# Shaping a nanobody against a peptidyl-carrier protein

An aspartate sits in a short loop between helices, its negative charge flanked by valines and an isoleucine. It belongs to the target, a peptidyl-carrier protein from an actinomycete nonribosomal peptide synthetase. Every structure and verdict on binding here comes from computation, not measurement.

Target sequence: MTDQSRADRTTVVAVVEEIWRDVLDVPSGYEDATFIELNGQSITAVLIVNRIEEELGVVVDIGELFEDPRLDQFIEHVARLSRESLADR

Starting nanobody: QVQLVETGGGLVQPGGSLKLSCAASGSISSFRSVGWYRQAPGKQRELVATMYEGMIISSEDSVKGRFTISRDNAKNTVYLQMNSLKPEDTAVYYCNAITEDYPPVRYWGQGTQVTVSS

Predicted starting complex, target first:
Amino acid sequence: MTDQSRADRTTVVAVVEEIWRDVLDVPSGYEDATFIELNGQSITAVLIVNRIEEELGVVVDIGELFEDPRLDQFIEHVARLSRESLADR
Amino acid sequence: QVQLVETGGGLVQPGGSLKLSCAASGSISSFRSVGWYRQAPGKQRELVATMYEGMIISSEDSVKGRFTISRDNAKNTVYLQMNSLKPEDTAVYYCNAITEDYPPVRYWGQGTQVTVSS
Repeated sequence: MTDQSRADRTTVVAVVEEIWRDVLDVPSGYEDATFIELNGQSITAVLIVNRIEEELGVVVDIGELFEDPRLDQFIEHVARLSRESLADR
Repeated sequence: QVQLVETGGGLVQPGGSLKLSCAASGSISSFRSVGWYRQAPGKQRELVATMYEGMIISSEDSVKGRFTISRDNAKNTVYLQMNSLKPEDTAVYYCNAITEDYPPVRYWGQGTQVTVSS
């Protein structure tokens, strides 16, 4: 079994992408859109990070979403947090 | 570490009011966010309201005009004023905080029971 609080990058990519697409209702052809371009709002930012914590055990500051990332940029932030949380143990 | 202690829960009739308090062991001015979640029987924990760096974020389903989050930095306490309570508001209410540390760390209180009985 993997560490309960941490996940490898493949898992991070899959889970974050699923959550992002679900919460932001991503339309076909908008794979490179940013959080704001997808009509991201403060409540959707909370929903995204709450689900990430529930599924990956990674605490994410919603300010990362307010910096208006693309999905790939956001995934990199989450993956880095996952690795750094493990290192801080 | 940070400890959060909720008080103010109890039994109340529909239409009544309660004010929940969350006392923190660390300075609440050092928290990036602090707020309230709730969990009803058989349901997932859900956001009620949180203060993120001065911005209030509230769930539409739980707080439209009835619940108000506030804080008193001098008393190191966060409040949830709940008015016009309904049986659907019955839940354990949890205080929650995220520190400004990197990586961020989330702390939960033990919860306080709110029961709205018809």

Numbering runs sequentially along each chain, without an antibody scheme. Initially that aspartate, target Asp61, forms a salt bridge with binder Arg32 and a hydrogen bond with binder Tyr52. Each round mutates the incumbent, the best nanobody so far.

## 1. Position 105

Isoleucine in place of Val105 in CDR3 leaves predicted binding about level. Valine only grazes target Val59, and the larger isoleucine finds no lasting partner. Binder Tyr52 gains contact with target Gly63, but the incumbent stays.

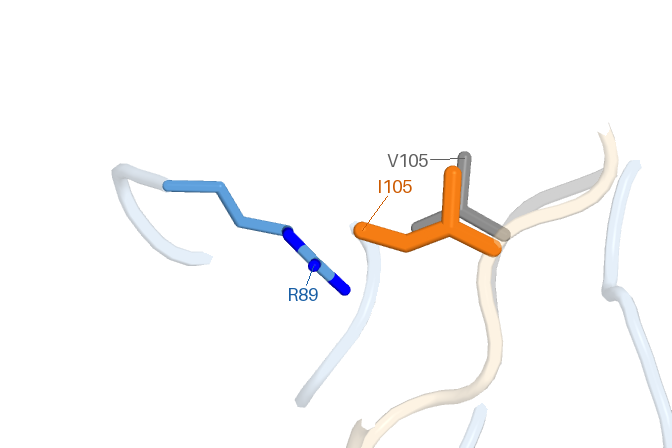
Isoleucine (new, orange) in place of Val105 (old, gray), with target Arg89 (blue). Throughout, dashed lines are the polar contacts of just the one model drawn; the text follows the consensus of the predictions, so the two can differ.

## 2. Position 98

With leucine in place of Ile98 in CDR3, the modelled interface improves. Isoleucine scarcely reaches target Val59, whereas leucine rests against target Asp61. Its different branching may fit this loop better, although binder Pro103 and Arg106 lose packing against target Ser85 and Glu53, respectively. The mutation is kept.

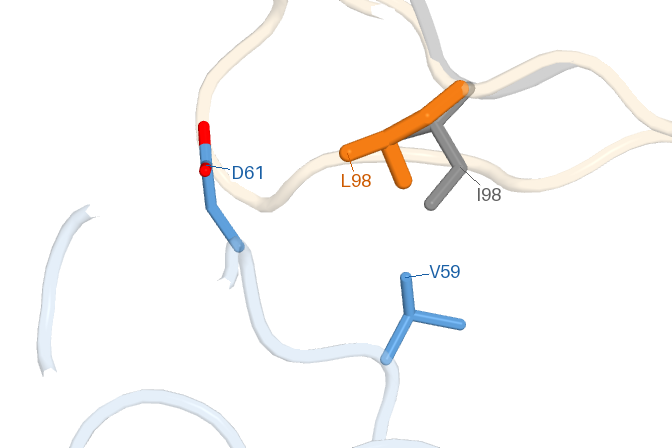
Leucine in place of Ile98, with target Val59 and Asp61.

## 3. Positions 53, 98 and 102

Lysine in place of binder Glu53 in CDR2, with valine in place of Leu98 and proline in place of Tyr102 in CDR3, gives a better predicted binder and a new incumbent.

The glutamate had no steady partner, but lysine forms a salt bridge with target Glu67, plausibly suiting this acidic surface. Valine still meets target Asp61. Proline retains tyrosine's contact with target Glu84 but not those with Arg80 and Leu81.

The pose also shifts: binder Arg32 moves its salt bridge from target Asp61 to Glu64, and binder Ser33 replaces Tyr52 in hydrogen bonding to that aspartate. No single mutation can take the credit.

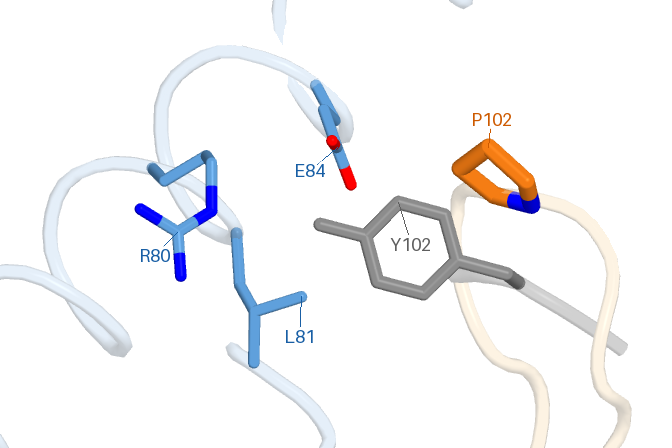
Proline in place of Tyr102, with target Arg80, Leu81 and Glu84.

## 4. Position 53

Arginine in place of Lys53 makes no appreciable difference to predicted binding and is not retained. The salt bridge to target Glu67 fades to a glancing contact, suggesting that positive charge here matters more than exact pairing.

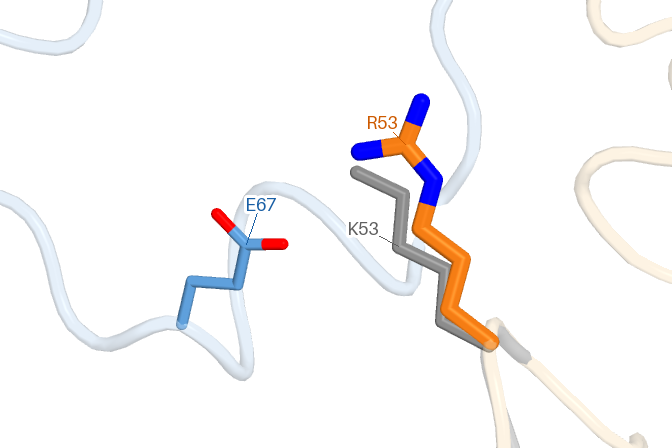
Arginine in place of Lys53, with target Glu67.

## 5. Positions 52, 104 and 106

With valine in place of Tyr52, phenylalanine in place of Pro104 and asparagine in place of Arg106, the nanobody is predicted to bind far worse. No reliable pose emerges, so only the incumbent's contacts offer clues.

There, Tyr52 in CDR2 lies against target Asp61 and Gly63 and hydrogen bonds to target Glu64 and Glu67. In CDR3, Pro104 meets target Val59 and Leu81, while Arg106 pairs with target Glu53 and bonds to the target's Val60 backbone. Valine lacks tyrosine's hydroxyl, and asparagine lacks arginine's charge and reach.

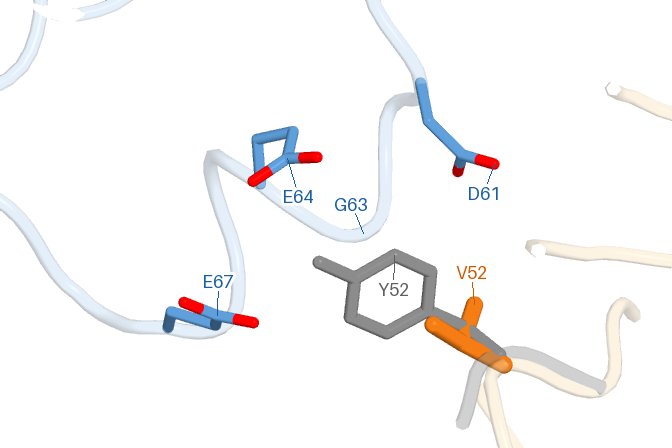
Valine in place of Tyr52, overlaid on the incumbent's pose, with target Asp61, Gly63, Glu64 and Glu67.

## 6. Position 50

Methionine in place of Thr50 in CDR2 yields a poorer predicted binder. It settles against target Ile62, which threonine only brushes, so the contacts do not explain the decline. Threonine stays.

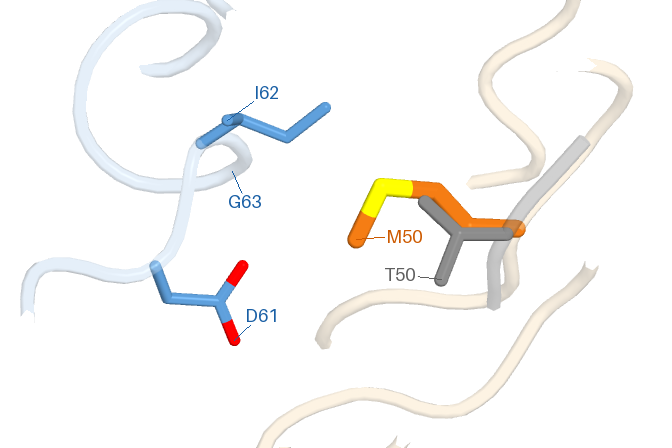
Methionine in place of Thr50, with target Asp61, Ile62 and Gly63.

## 7. Positions 58, 103 and 106

With aspartate in place of Ser58, valine in place of Pro103 and lysine in place of Arg106, the modelled interface deteriorates. Position 58 in CDR2 still skims target Ser42. Valine adds target Glu84 to proline's partners, Ser85 and Asp88, while binder Pro102 loses it. Lysine preserves the salt bridge to target Glu53 but drops the backbone hydrogen bond, one possible cost.

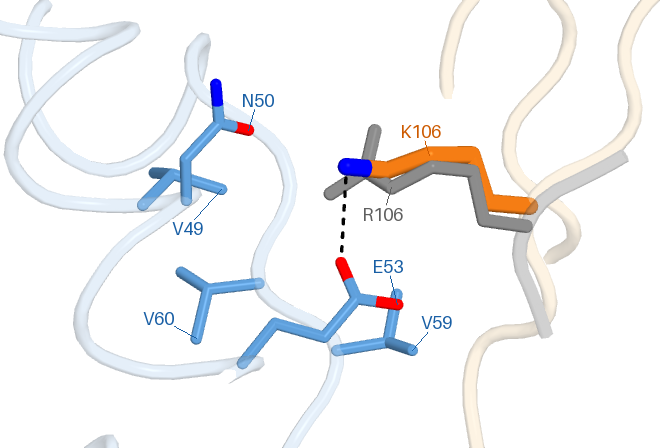
Lysine in place of Arg106, with target Glu53, Val59 and Val60.

## 8. Positions 33, 58 and 59

Arginine in place of Ser33, threonine in place of Ser58 and valine in place of Ser59 make a much poorer predicted binder, with no dependable pose. Serines 58 and 59 hardly reach target Ser42, whereas Ser33 in CDR1 hydrogen bonds to target Asp61. Arginine may be too bulky there despite its complementary charge.

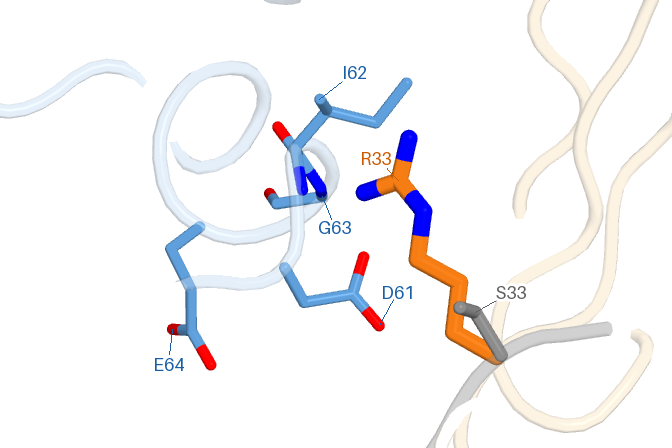
Arginine in place of Ser33, overlaid on the incumbent's pose, with target Asp61 through Glu64.

## 9. Positions 52, 59 and 106

Given lysine in place of Tyr52, alanine in place of Ser59 and leucine in place of Arg106, the nanobody is predicted to bind far worse. Its placement is uncertain, but leucine cannot reproduce arginine's polar bonds, and lysine probably substitutes poorly for a broad aromatic ring.

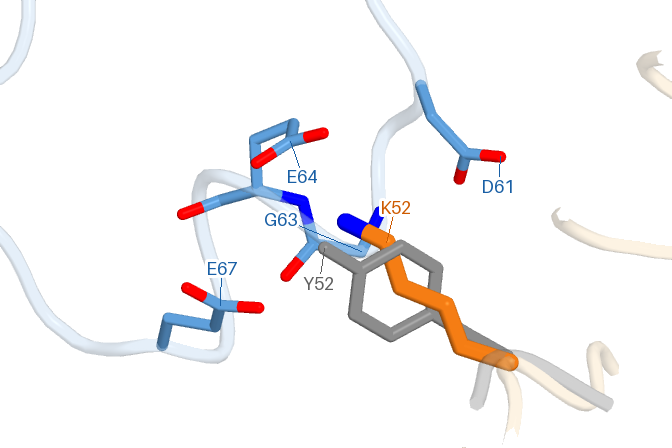
Lysine in place of Tyr52, overlaid on the incumbent's pose, with target Asp61, Gly63, Glu64 and Glu67.

## 10. Positions 58, 103 and 104

Arginine in place of Ser58, leucine in place of Pro103 and alanine in place of Pro104 worsen predicted binding. Arginine remains marginal at target Ser42. Leucine trades target Asp88 for Glu84, which binder Pro102 loses, and alanine gives up target Leu81. Removing two prolines may also loosen CDR3.

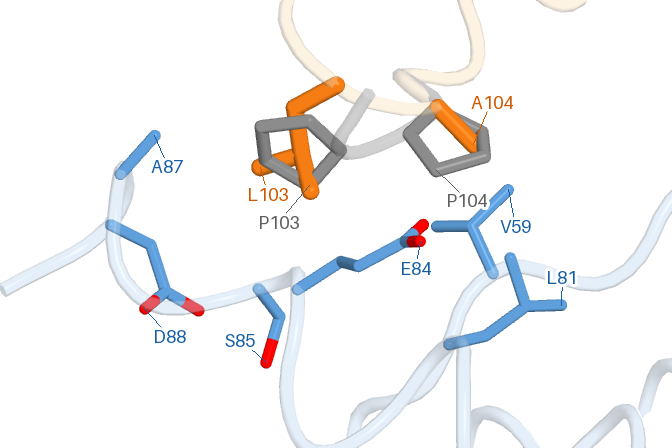
Leucine and alanine in place of Pro103 and Pro104, with target Val59, Leu81, Glu84, Ser85 and Asp88.

## 11. Position 58

With proline in place of Ser58, the modelled interface deteriorates. Proline exchanges a faint contact with target Ser42 for packing against target Phe66, while binder Tyr37 and Glu60 gain contacts with target Val46 and Ser42, respectively. These gains leave the decline unexplained.

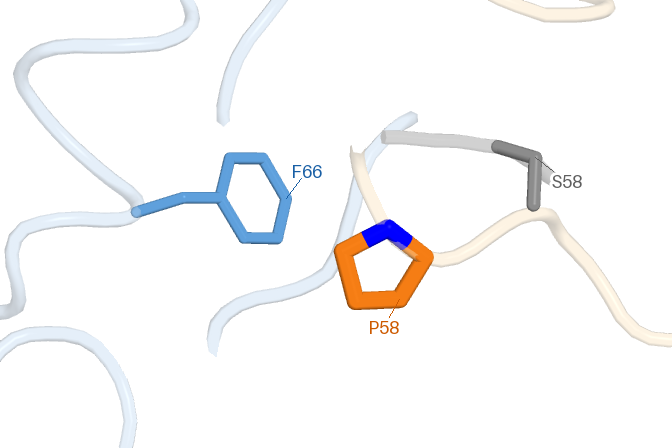
Proline in place of Ser58, with target Phe66 and the incumbent overlaid on the new pose.

## 12. Positions 32, 52 and 106

Asparagine in place of Arg32, arginine in place of Tyr52 and tryptophan in place of Arg106 produce a far poorer predicted binder. It cannot be placed with confidence. Removing the side chains that pair with target Glu64 and Glu53, along with the tyrosine ring, is a plausible cause.

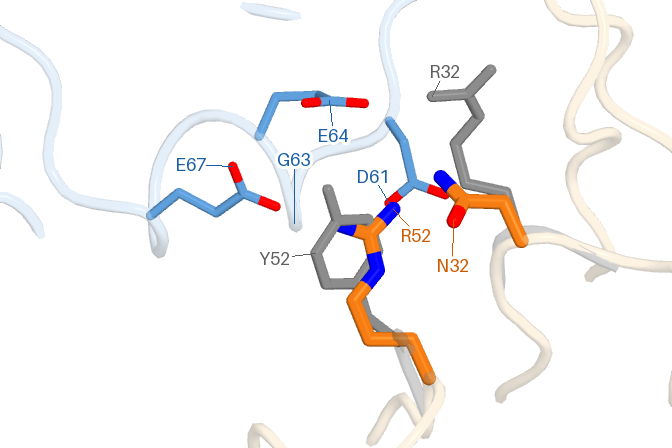
Arginine in place of Tyr52 and asparagine in place of Arg32, overlaid on the incumbent's pose, with target Asp61, Gly63, Glu64 and Glu67.

## 13. Position 53

With glycine in place of Lys53, the modelled interface deteriorates sharply. The salt bridge to target Glu67 disappears, and neighbouring Tyr52 loses its packing against target Glu64. Since arginine is tolerated, a long cationic side chain appears important, though glycine's flexibility may also contribute.

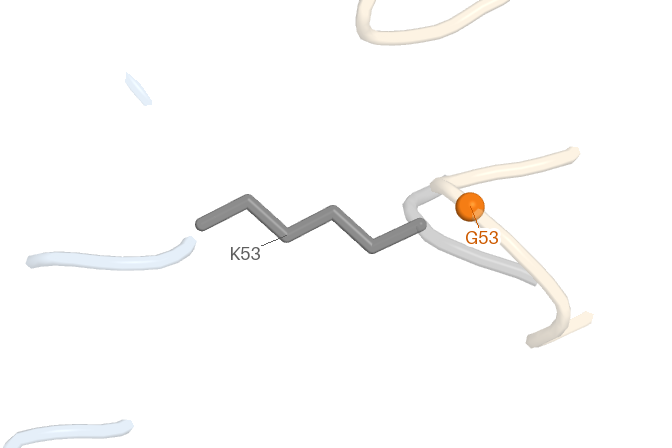
Glycine in place of Lys53, with the incumbent overlaid on the new pose.

## 14. Positions 32, 100 and 102

Carrying serine in place of Arg32, lysine in place of Glu100 and threonine in place of Pro102, the nanobody is predicted to bind better and succeeds the incumbent from round 3.

In CDR1, serine gives up the salt bridge to target Glu64 but hydrogen bonds to target Asp61, which also gains a bond from the backbone of binder Ser33. In CDR3, threonine maintains contact with target Glu84. Position 100 has no stable partner before or after, although its charge reversal may suit the acidic target. The three contributions cannot be separated.

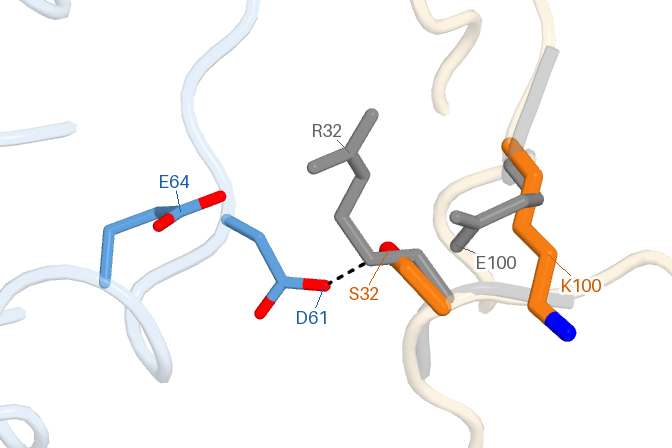
Serine in place of Arg32 and lysine in place of Glu100, with target Asp61 and Glu64.

## 15. Positions 33, 57 and 102

Asparagine in place of Ser33, alanine in place of Ile57 and serine in place of Thr102 leave a far poorer predicted binder. In a shifted pose, asparagine touches target Ile62 instead of bonding to Asp61. Position 57 in CDR2 leaves target Phe66 for Ser42 and Ile43, and serine loses target Glu84. Binder Tyr52 also loses its hydrogen bond to target Glu64, and new framework contacts apparently fail to compensate.

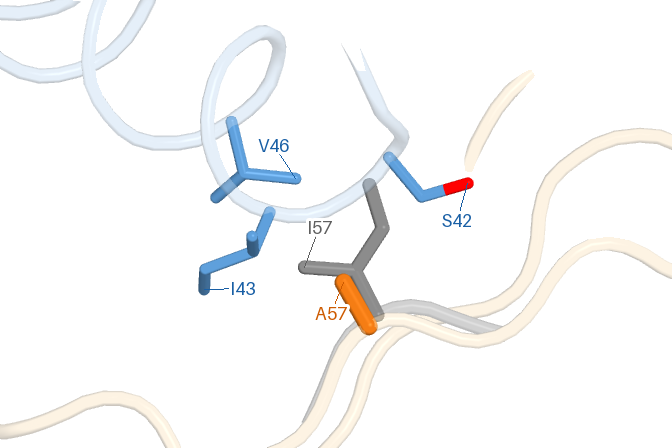
Alanine in place of Ile57, with target Ser42, Ile43 and Val46 and the incumbent overlaid on the new pose.

## 16. Positions 32, 52 and 106

With aspartate in place of Ser32, proline in place of Tyr52 and asparagine in place of Arg106, predicted binding falls steeply and no trustworthy pose remains. Aspartate may repel target Asp61, while the other mutations remove partners for target Glu53, Glu64 and Glu67. The incumbent stands.

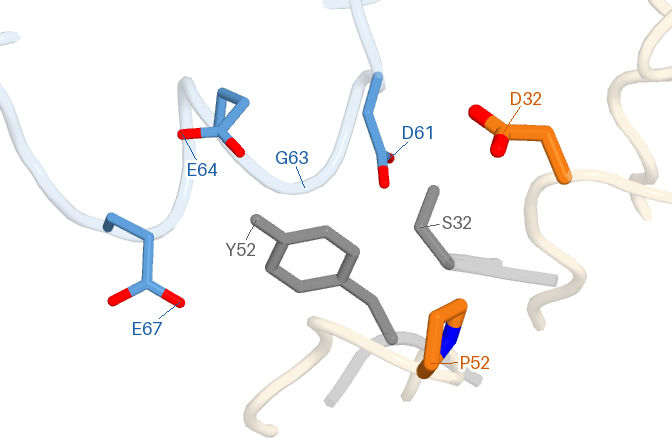
Proline in place of Tyr52 and aspartate in place of Ser32, with target Asp61, Gly63, Glu64 and Glu67.

## What the predictions favor

The best design comes from round 14 and is predicted to bind far better than the start, with a confidently modelled interface. It carries the new residues Ser32, Lys53, Val98, Lys100 and Thr102.

Final nanobody: QVQLVETGGGLVQPGGSLKLSCAASGSISSFSSVGWYRQAPGKQRELVATMYKGMIISSEDSVKGRFTISRDNAKNTVYLQMNSLKPEDTAVYYCNAVTKDTPPVRYWGQGTQVTVSS

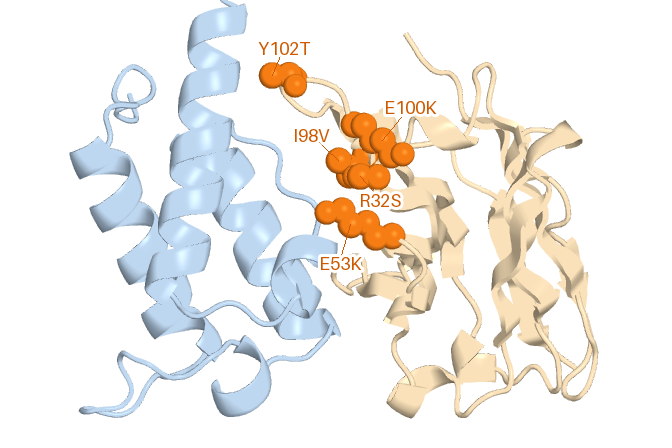
The final complex, with the target pale blue, the binder pale orange and side chains differing from the start as orange spheres.

The predictions favor small hydrogen-bond donors at binder positions 32 and 33 around target Asp61, with an aliphatic residue at 98 alongside. They also favor a long, positive side chain at binder position 53, facing target Glu67. Binder Tyr52 and Arg106 appear to be anchors, combining packing with bonds to target glutamates, although neither is mutated alone. Nonpolar contacts complete the interface: binder Leu47 meets target Ile62, binder Ile57 meets target Phe66, and the CDR3 prolines lie along the target helix bearing Leu81 and Ser85.

Glycine at binder position 53, methionine at 50 and proline at 58 are each disfavored. Combined mutations further caution against enlarging Ser33, replacing Pro103 and Pro104, or removing Tyr52 and Arg106 together.